The binder covers a mostly helical surface of a nucleotidyltransferase, where a hydrophobic patch lies between basic side chains and acidic ones.

Target sequence: MSRDYRLYLEDIQISCRKLLRYAENLDFDLFASDEVFHDAVVYNLVVLGEAAKQVPPHIRKRYPEVQWRKIAGLRDISVHRYFSLDEEIIWDILQNEVRPLLDKLDQIMDEEEND

Starting binder, a nanobody: EVQLVESGGGVVQPGRSLRLSCAASGFTFSKYFMHWVRQAPGKGLEWIGNIDDEGDTFYNPSLKSLVTISRDDSTNTLYLQMNSLRAEDTAIYYCARDGPGSTNYYGLPEDDASWGKGTLVTVSS

Predicted complex (target, then binder):
């Protein structure tokens, strides 16, 4: 049971890598106008947030440099789409949060492998 | 029971700064996510940002260079600092309390949130 948490960490890494790949080919106007890219980004953010919710508390406490609660909050981002904030919020996350998170997760996974 | 009272609004010239306060009572302030939201005349609600029970903030990206949210748990007070005010910042400004353990970092408070009555800020030359 406790070793299964690594699958959730890997899911976070996979979603981060997909998001970074999508971001390489986007500017804000294309992101906001292309429903397929928009839906793919939102899906991966939801997956990322759900995976973060599944990481056990003792792992979250071991790595407090990760903003686990904010990441888990991505699970709910789509429920607030009735206000036009979603595109700017998602874009800000893509531009500023995904790479730093992936770097932290890579370090965590290296530490957990050497344990 | 739950009460949120905003203050500090008024008429202010463009380019000036303004700090709004929200006095909270009727609950354990330190355990709750708090939000600032505004509504310009004839417009919908615009989320400004929030501050969680640990003091971490997240802002509407379009406003984050202009605003700062802080809290003082010893006085049960939420603050909104606004800089370089423009005419489009004219609005009623509300504070709102979200629930404990909320994951609602990225937009308006949940439907069961408690809201203040608001304070009007008018930016006019």
């Amino acid at each position: 049971m406790s070793r299964d948490y690594r699958l959730y960490l890997e899911d976070i890494q996979i979603s981060c890598r997909k998001l970074l790949r999508y971001a390489e080919n986007l500017d804000f106007d294309l992101f906001a106008s292309d429903e397929v890219f928009h839906d793919a980004v939102v899906y991966n953010l939801v997956v990322l947030g759900e995976a973060a919710k599944q990481v056990p508390p003792h792992i979250r406490k071991r790595y407090p440099e990760v903003q686990w609660r904010k990441i888990a909050g991505l699970r709910d981002i789509s429920v607030h789409r009735y206000f036009s904030l979603d595109e700017e919020i998602i874009w800000d996350i893509l531009q500023n949060e995904v790479r730093p998170l992936l770097d932290k997760l890579d370090q965590i996974m290296d530490e957990e492998e050497n344990d | 029971e739950v009460q949120l009272v905003e203050s500090g609004g008024g008429v202010v010239q463009p380019g000036r700064s303004l700090r709004l306060s929200c006095a909270a009572s009727g609950f354990t302030f330190s355990k709750y996510f708090m939000h600032w939201v505004r509504q310009a005349p004839g417009k919908g609600l615009e989320w400004i940002g929030n501050i969680d029970d640990e003091g971490d903030t997240f802002y509407n990206p379009s406003l984050k260079s202009l605003v700062t949210i802080s809290r003082d748990d010893s006085t049960n007070t939420l603050y909104l600092q606004m800089n370089s005010l423009r005419a489009e910042d004219t609005a009623i400004y509300y504070c709102a309390r979200d629930g404990p353990g909320s994951t609602n970092y990225y937009g308006l408070p949940e439907d069961d949130a408690s809201w203040g009555k608001g304070t009007l800020v008018t930016v006019s030359s």

Numbering is sequential along each chain, not by an antibody scheme. All structures and binding changes are computed, and none is confirmed by measurement.

At the start, the binder's CDR2 and CDR3 loops meet target Arg69, Lys70 and the patch around Ile89, while framework Lys64 forms a salt bridge with target Asp92.

Problem: If D53Q is introduced into the binder, does binding go down?

Solution: Yes, it is predicted to drop. Binder Asp53 in CDR2 forms a salt bridge with target Arg69, and the glutamine variant cannot be placed reliably. Losing the negative charge is the likely cause. The starting design stays.

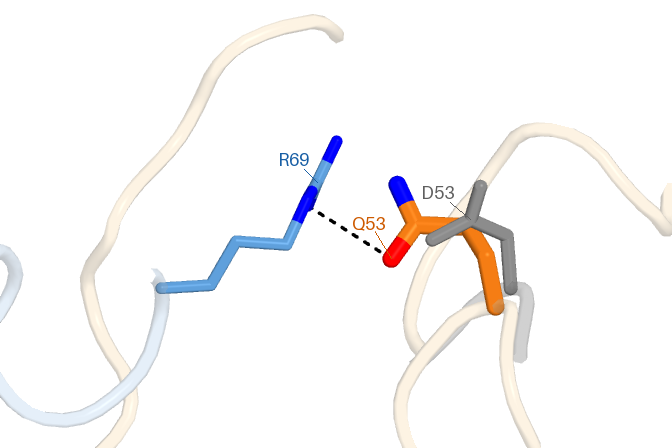
D53Q beside target Arg69, with the old side chain gray, the new one orange and target residues blue. Here and below, any dashes link polar atoms that lie close in one sampled model; the text counts only contacts that most of the models share.

Problem: Is D98A a gain, a loss or neutral for binding?

Solution: A predicted gain. Neither side chain at this CDR3 position touches the target steadily. Elsewhere, binder Glu54 settles against target Arg69, binder Thr103 loses its hydrogen bond to target Asp76, and binder Tyr106 stops packing against target Lys70. These shifts do not readily explain the gain. D98A is carried forward.

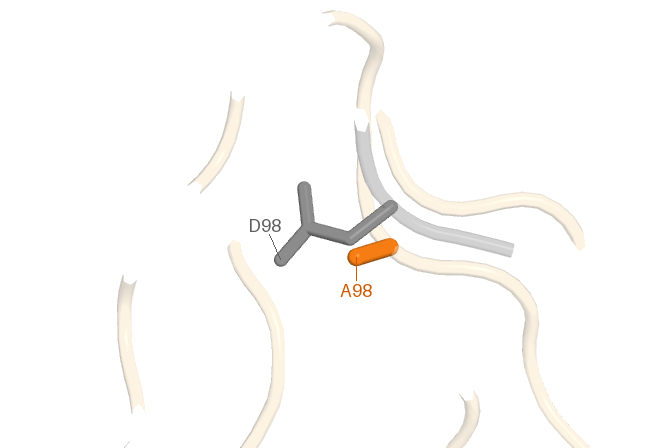
D98A, with no target residue close enough to draw.

Problem: Relative to the best design so far, does N104Q+P109L bind more tightly or more loosely?

Solution: Far more loosely, by prediction. Binder Asn104 and Pro109 in CDR3 have no lasting target contacts, yet the variant finds no dependable placement. They may support the loop's shape, but the trial cannot separate the swaps. Both are dropped.

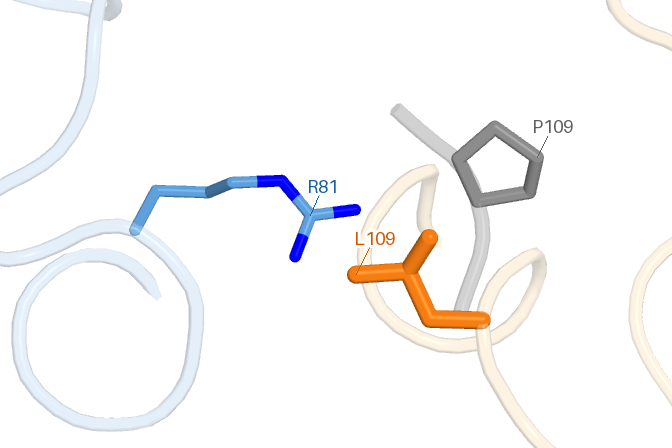
P109L near target Arg81, with the variant laid onto the earlier design's pose.

Problem: Would E54Y+L108E strengthen the binder's grip?

Solution: No, the modelled grip weakens. In CDR2, Tyr54 still rests against target Arg69 but lacks the glutamate's salt bridge. In CDR3, Glu108 reaches target His80 and Phe83, unlike the leucine, but lies near the like-charged target Asp86. Either electrostatic cost could outweigh what is gained, including a hydrogen bond from binder Tyr105 to target Arg69. Neither swap is kept.

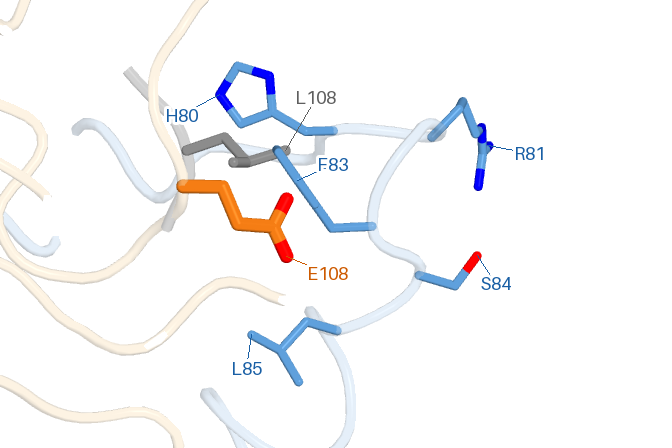
L108E with target His80, Arg81, Phe83, Ser84 and Leu85.

Problem: Suppose Y106M is introduced. What happens to binding?

Solution: It is expected to weaken greatly. Binder Tyr106 in CDR3 lies against target Gly73, Leu74, Ile89 and Ile93 and hydrogen-bonds to the backbone of target Lys70. With methionine, no convincing complex emerges, probably because it supplies neither the broad ring nor the hydroxyl. Tyrosine stays.

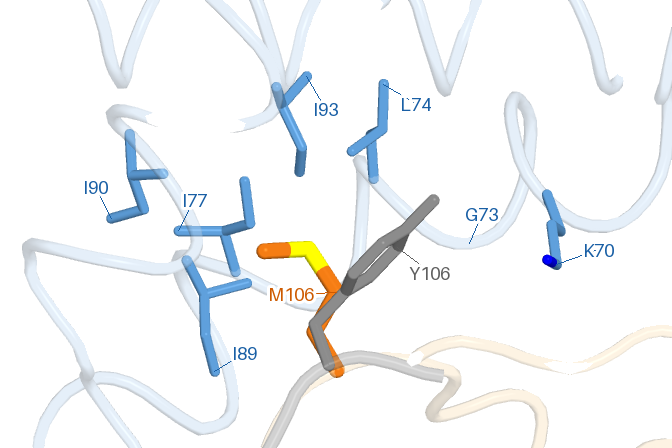
Y106M amid target Lys70, Gly73, Leu74, Ile89 and Ile93.

Problem: If D52E+F58Y goes in, does binding fall?

Solution: Yes, predicted binding falls. In CDR2, Glu52 only grazes target Arg69, as the aspartate does. Binder Tyr58 keeps the phenylalanine's contact with target Ile89, gives up target Ile93 and hydrogen-bonds to target Asp92. Binder Thr57 loses its backbone hydrogen bond to target Lys70, a plausible cost that either swap could cause. The pair is set aside.

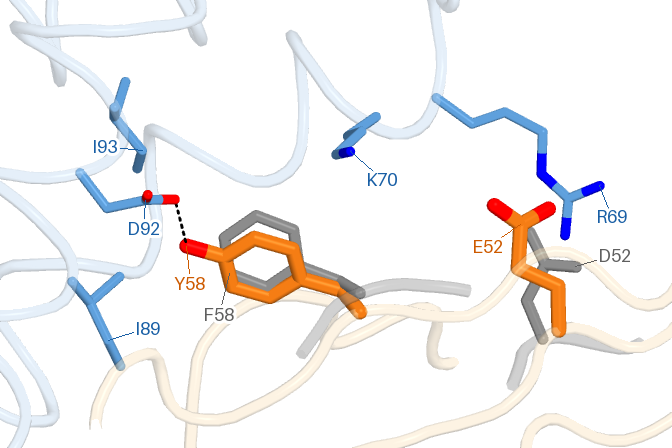
D52E+F58Y with target Arg69, Lys70, Ile89, Asp92 and Ile93.

Problem: Does D52H+F58Y count as gain, loss or neutral?

Solution: A large predicted loss. Beforehand, binder Asp52 brushes target Arg69 and binder Phe58 covers target Ile89 and Ile93. Afterwards the placement is too uncertain to read contacts from. A bulky ring without negative charge may sit poorly beside the arginine. The design is unchanged.

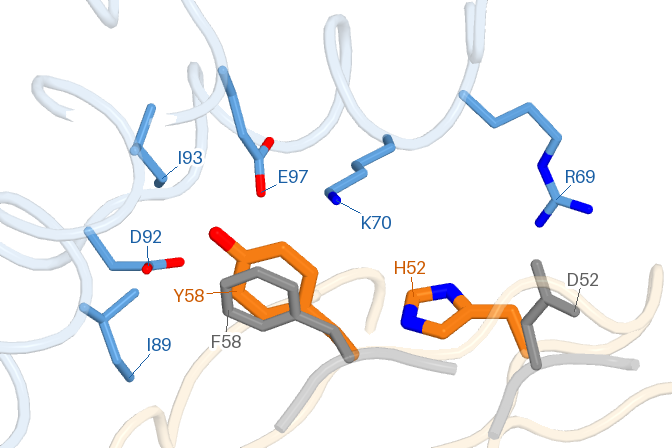
D52H+F58Y with target Arg69, Lys70, Ile89, Asp92, Ile93 and Glu97.

Problem: Is F58Y alone tighter or looser than the best design so far?

Solution: Tighter, as computed. The ring stays against target Ile89 and trades contact with target Ile93 for a hydrogen bond to target Asp92. Tyrosine seems to suit this border between hydrophobic and acidic surface. The result also points to the position 52 swaps as the liability in the previous two trials. F58Y is kept.

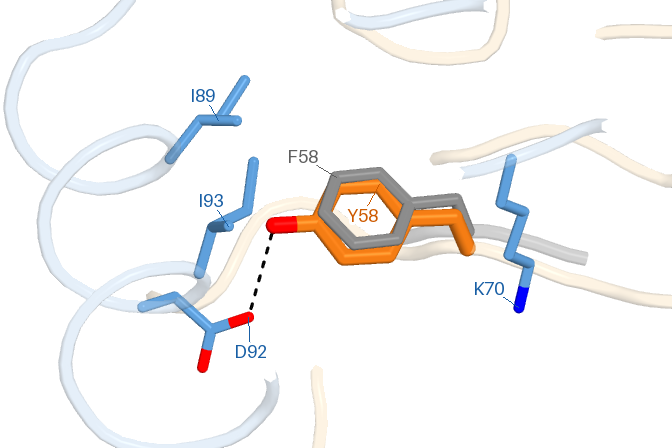
F58Y with target Lys70, Ile89, Asp92 and Ile93.

Problem: Would D112N firm up the hold on the target?

Solution: No, predicted binding stays roughly where it is. Neither aspartate nor asparagine at this CDR3 position makes a lasting target contact, so the charge appears to matter little. Aspartate remains.

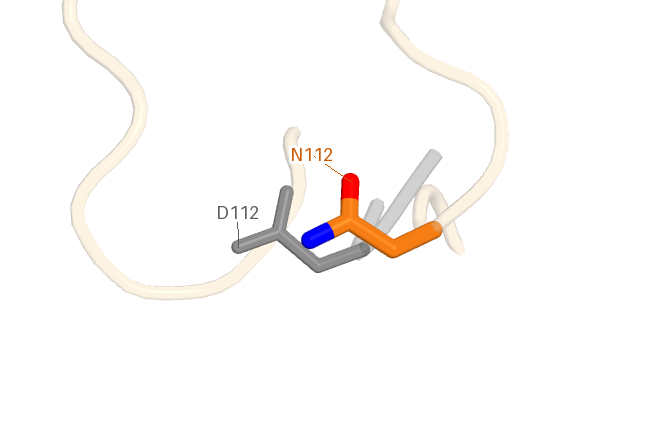
D112N, with no target residue near enough to show.

Problem: Suppose the binder takes F33L+G99S. How does binding respond?

Solution: It is predicted to improve. In CDR1, Phe33 presses against target Arg69, whereas Leu33 only skims it. Position 99 in CDR3 has no steady contact either way. Binder Asp56 gains contact with target Gln67, and binder Tyr58 with target Lys70. However, binder Asp52 and Glu54 lose salt bridges to target Arg69, and binder Ser62 loses a hydrogen bond to target Glu88. This mixed exchange offers no clear explanation, and neither swap can be credited alone. Both are carried forward.

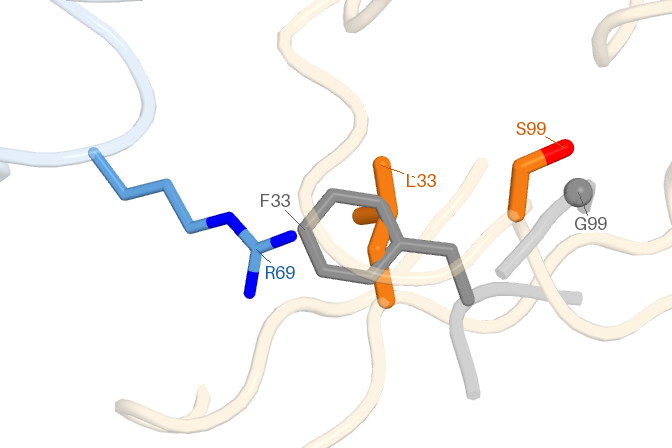
F33L+G99S with target Arg69.

Problem: If D52N is introduced, does binding decline?

Solution: Yes, it declines in the prediction. Binder Asp52 lightly touches target Arg69 and Lys70, and asparagine reaches only the lysine. New packing of binder Glu54 against target Arg69 and binder Tyr105 against target Gly73 apparently does not compensate. Taken with the glutamate and histidine variants, this suggests a position that favors both a short side chain and a negative charge. Aspartate stays.

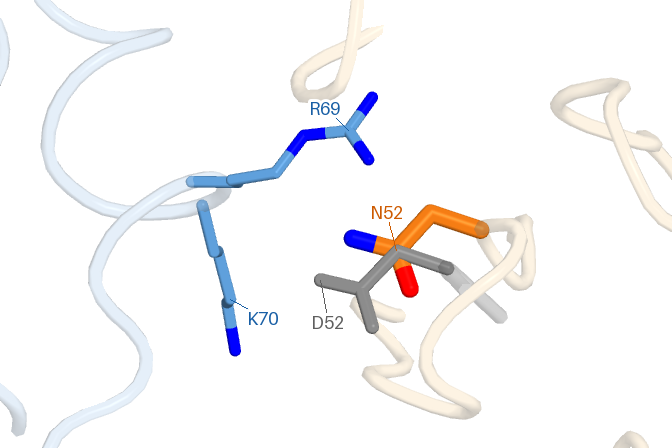
D52N beside target Arg69 and Lys70.

Problem: Should S102Q be labelled gain, loss or neutral?

Solution: A computed loss, and a large one. Ser102 in CDR3 just grazes target Arg69, and glutamine holds no steady contact. Binder Tyr58 slips off target Lys70, and binder Pro61 off target Glu88. The longer side chain may shift how the binder sits, though the local contacts do not explain so large an effect. The swap is dropped.

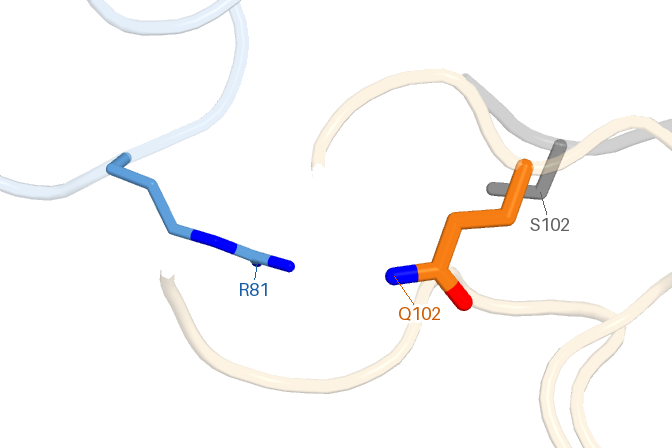
S102Q with target Arg81.

Problem: Compared with the best design so far, is E54W+T103D a tighter or a looser binder?

Solution: A tighter one, by prediction. Binder Glu54 by now only brushes target Trp68 and Arg69, whereas tryptophan lies against target Arg60, Lys61 and Pro64. Its broad ring plausibly suits the proline and the hydrocarbon stems of the basic residues. In CDR3, Thr103 hydrogen-bonds to target Asp76 in the current design, while Asp103 merely skims target His80. The added packing may drive the gain, but neither swap is tested alone. Both are kept.

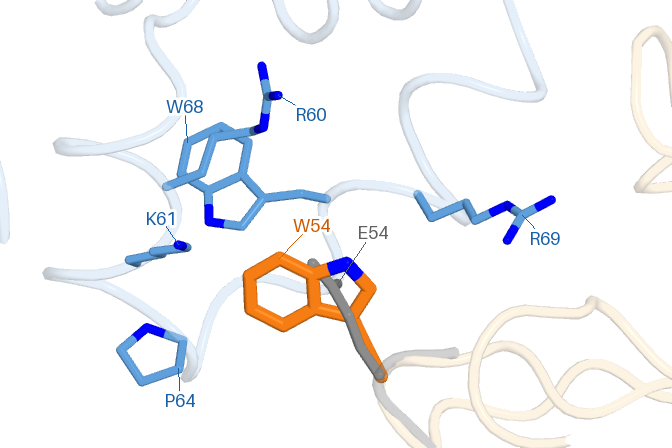
E54W with target Arg60, Lys61, Pro64, Trp68 and Arg69.

Problem: Would Y58W strengthen the grip?

Solution: No, it weakens the predicted grip sharply. Binder Tyr58 fits against target Lys70, Ile89 and Ile93 while hydrogen-bonding to target Asp92, and the tryptophan variant has no reliable placement. A site that accepts phenylalanine and prefers tyrosine may lack room for a double ring, which also forfeits the hydroxyl. Tyrosine remains.

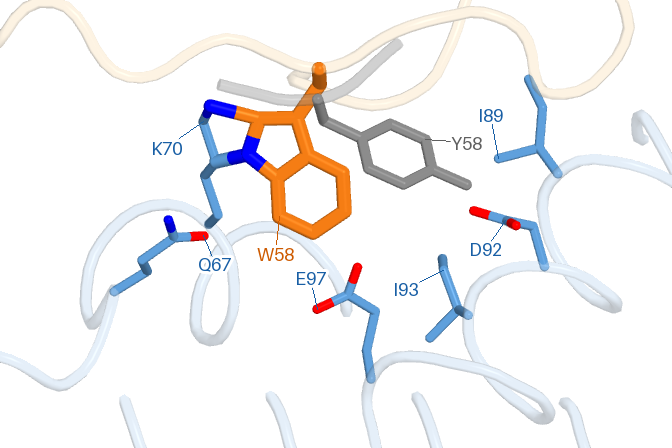
Y58W with target Gln67, Lys70, Ile89, Asp92, Ile93 and Glu97.

Problem: Suppose D56I+Y105F is introduced. What becomes of binding?

Solution: It is expected to become much weaker. In CDR2, Asp56 rests against target Gln67, while Ile56 only grazes that residue and target Lys70. In CDR3, Phe105 keeps the tyrosine's contacts with target Arg69 and Lys70. Binder Asp52 loses its packing against target Arg69, and binder Trp54 comes away from target Arg60 and Lys61. The losses suggest a displaced CDR2, but either swap could be responsible. Neither is kept.

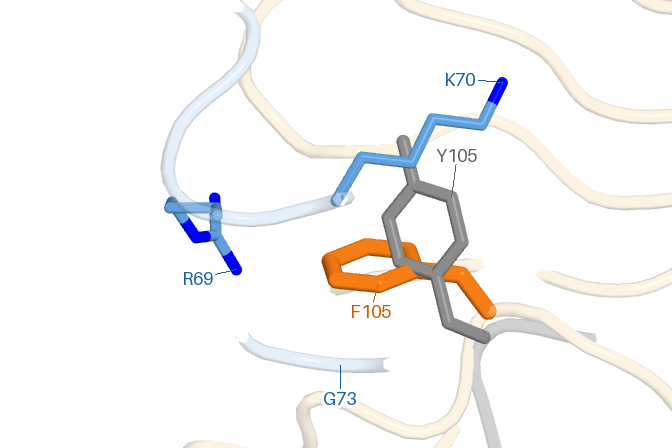
Y105F with target Arg69, Lys70 and Gly73.

Problem: If Y106A goes in, does binding go down?

Solution: Yes, predicted binding drops steeply. Alanine can neither fill the tyrosine's space against target Gly73, Leu74, Ile89 and Ile93 nor replace its hydrogen bond to the backbone of target Lys70. As with methionine, no trustworthy complex results, suggesting that the ring, the hydroxyl or both are needed. Tyrosine stays.

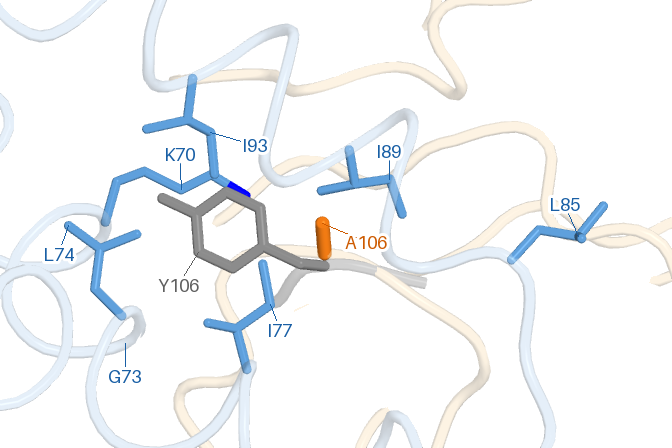
Y106A amid target Lys70, Gly73, Leu74, Ile89 and Ile93.

The best design overall carries F33L+E54W+F58Y+D98A+G99S+T103D. It is predicted to bind far better than the start, and its interface is modelled with confidence.

Final sequence: EVQLVESGGGVVQPGRSLRLSCAASGFTFSKYLMHWVRQAPGKGLEWIGNIDDWGDTYYNPSLKSLVTISRDDSTNTLYLQMNSLRAEDTAIYYCARASPGSDNYYGLPEDDASWGKGTLVTVSS

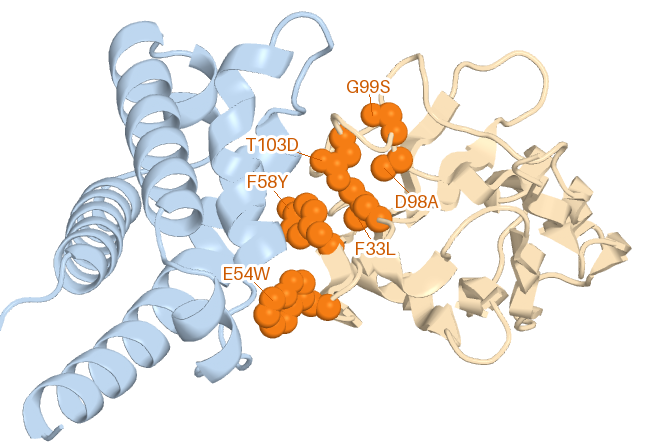
The whole final complex, with the target pale blue, the binder pale orange and the side chains that differ from the start as orange spheres.

Against this target, the predictions favor tyrosines at binder positions 58 and 106, each covering target Ile89 and Ile93 while making a hydrogen bond. They favor aspartates at binder positions 52 and 53, facing target Arg69. Binder Trp54, introduced together with Asp103, extends the contact to target Arg60, Lys61 and Pro64. Binder Asp56, Thr57 and Tyr105 line the stretch from target Gln67 to Lys70, and framework Trp47, Pro61 and Lys64 cover the area around target Ile89 and Asp92.

The predictions disfavor methionine or alanine at binder position 106, tryptophan at 58, loss of charge at 52 or 53, and a longer side chain at 52 or 102. An acid beside target Asp86 is also suspect. CDR3 positions with little target contact still deserve care, since swaps there can move predicted binding in either direction.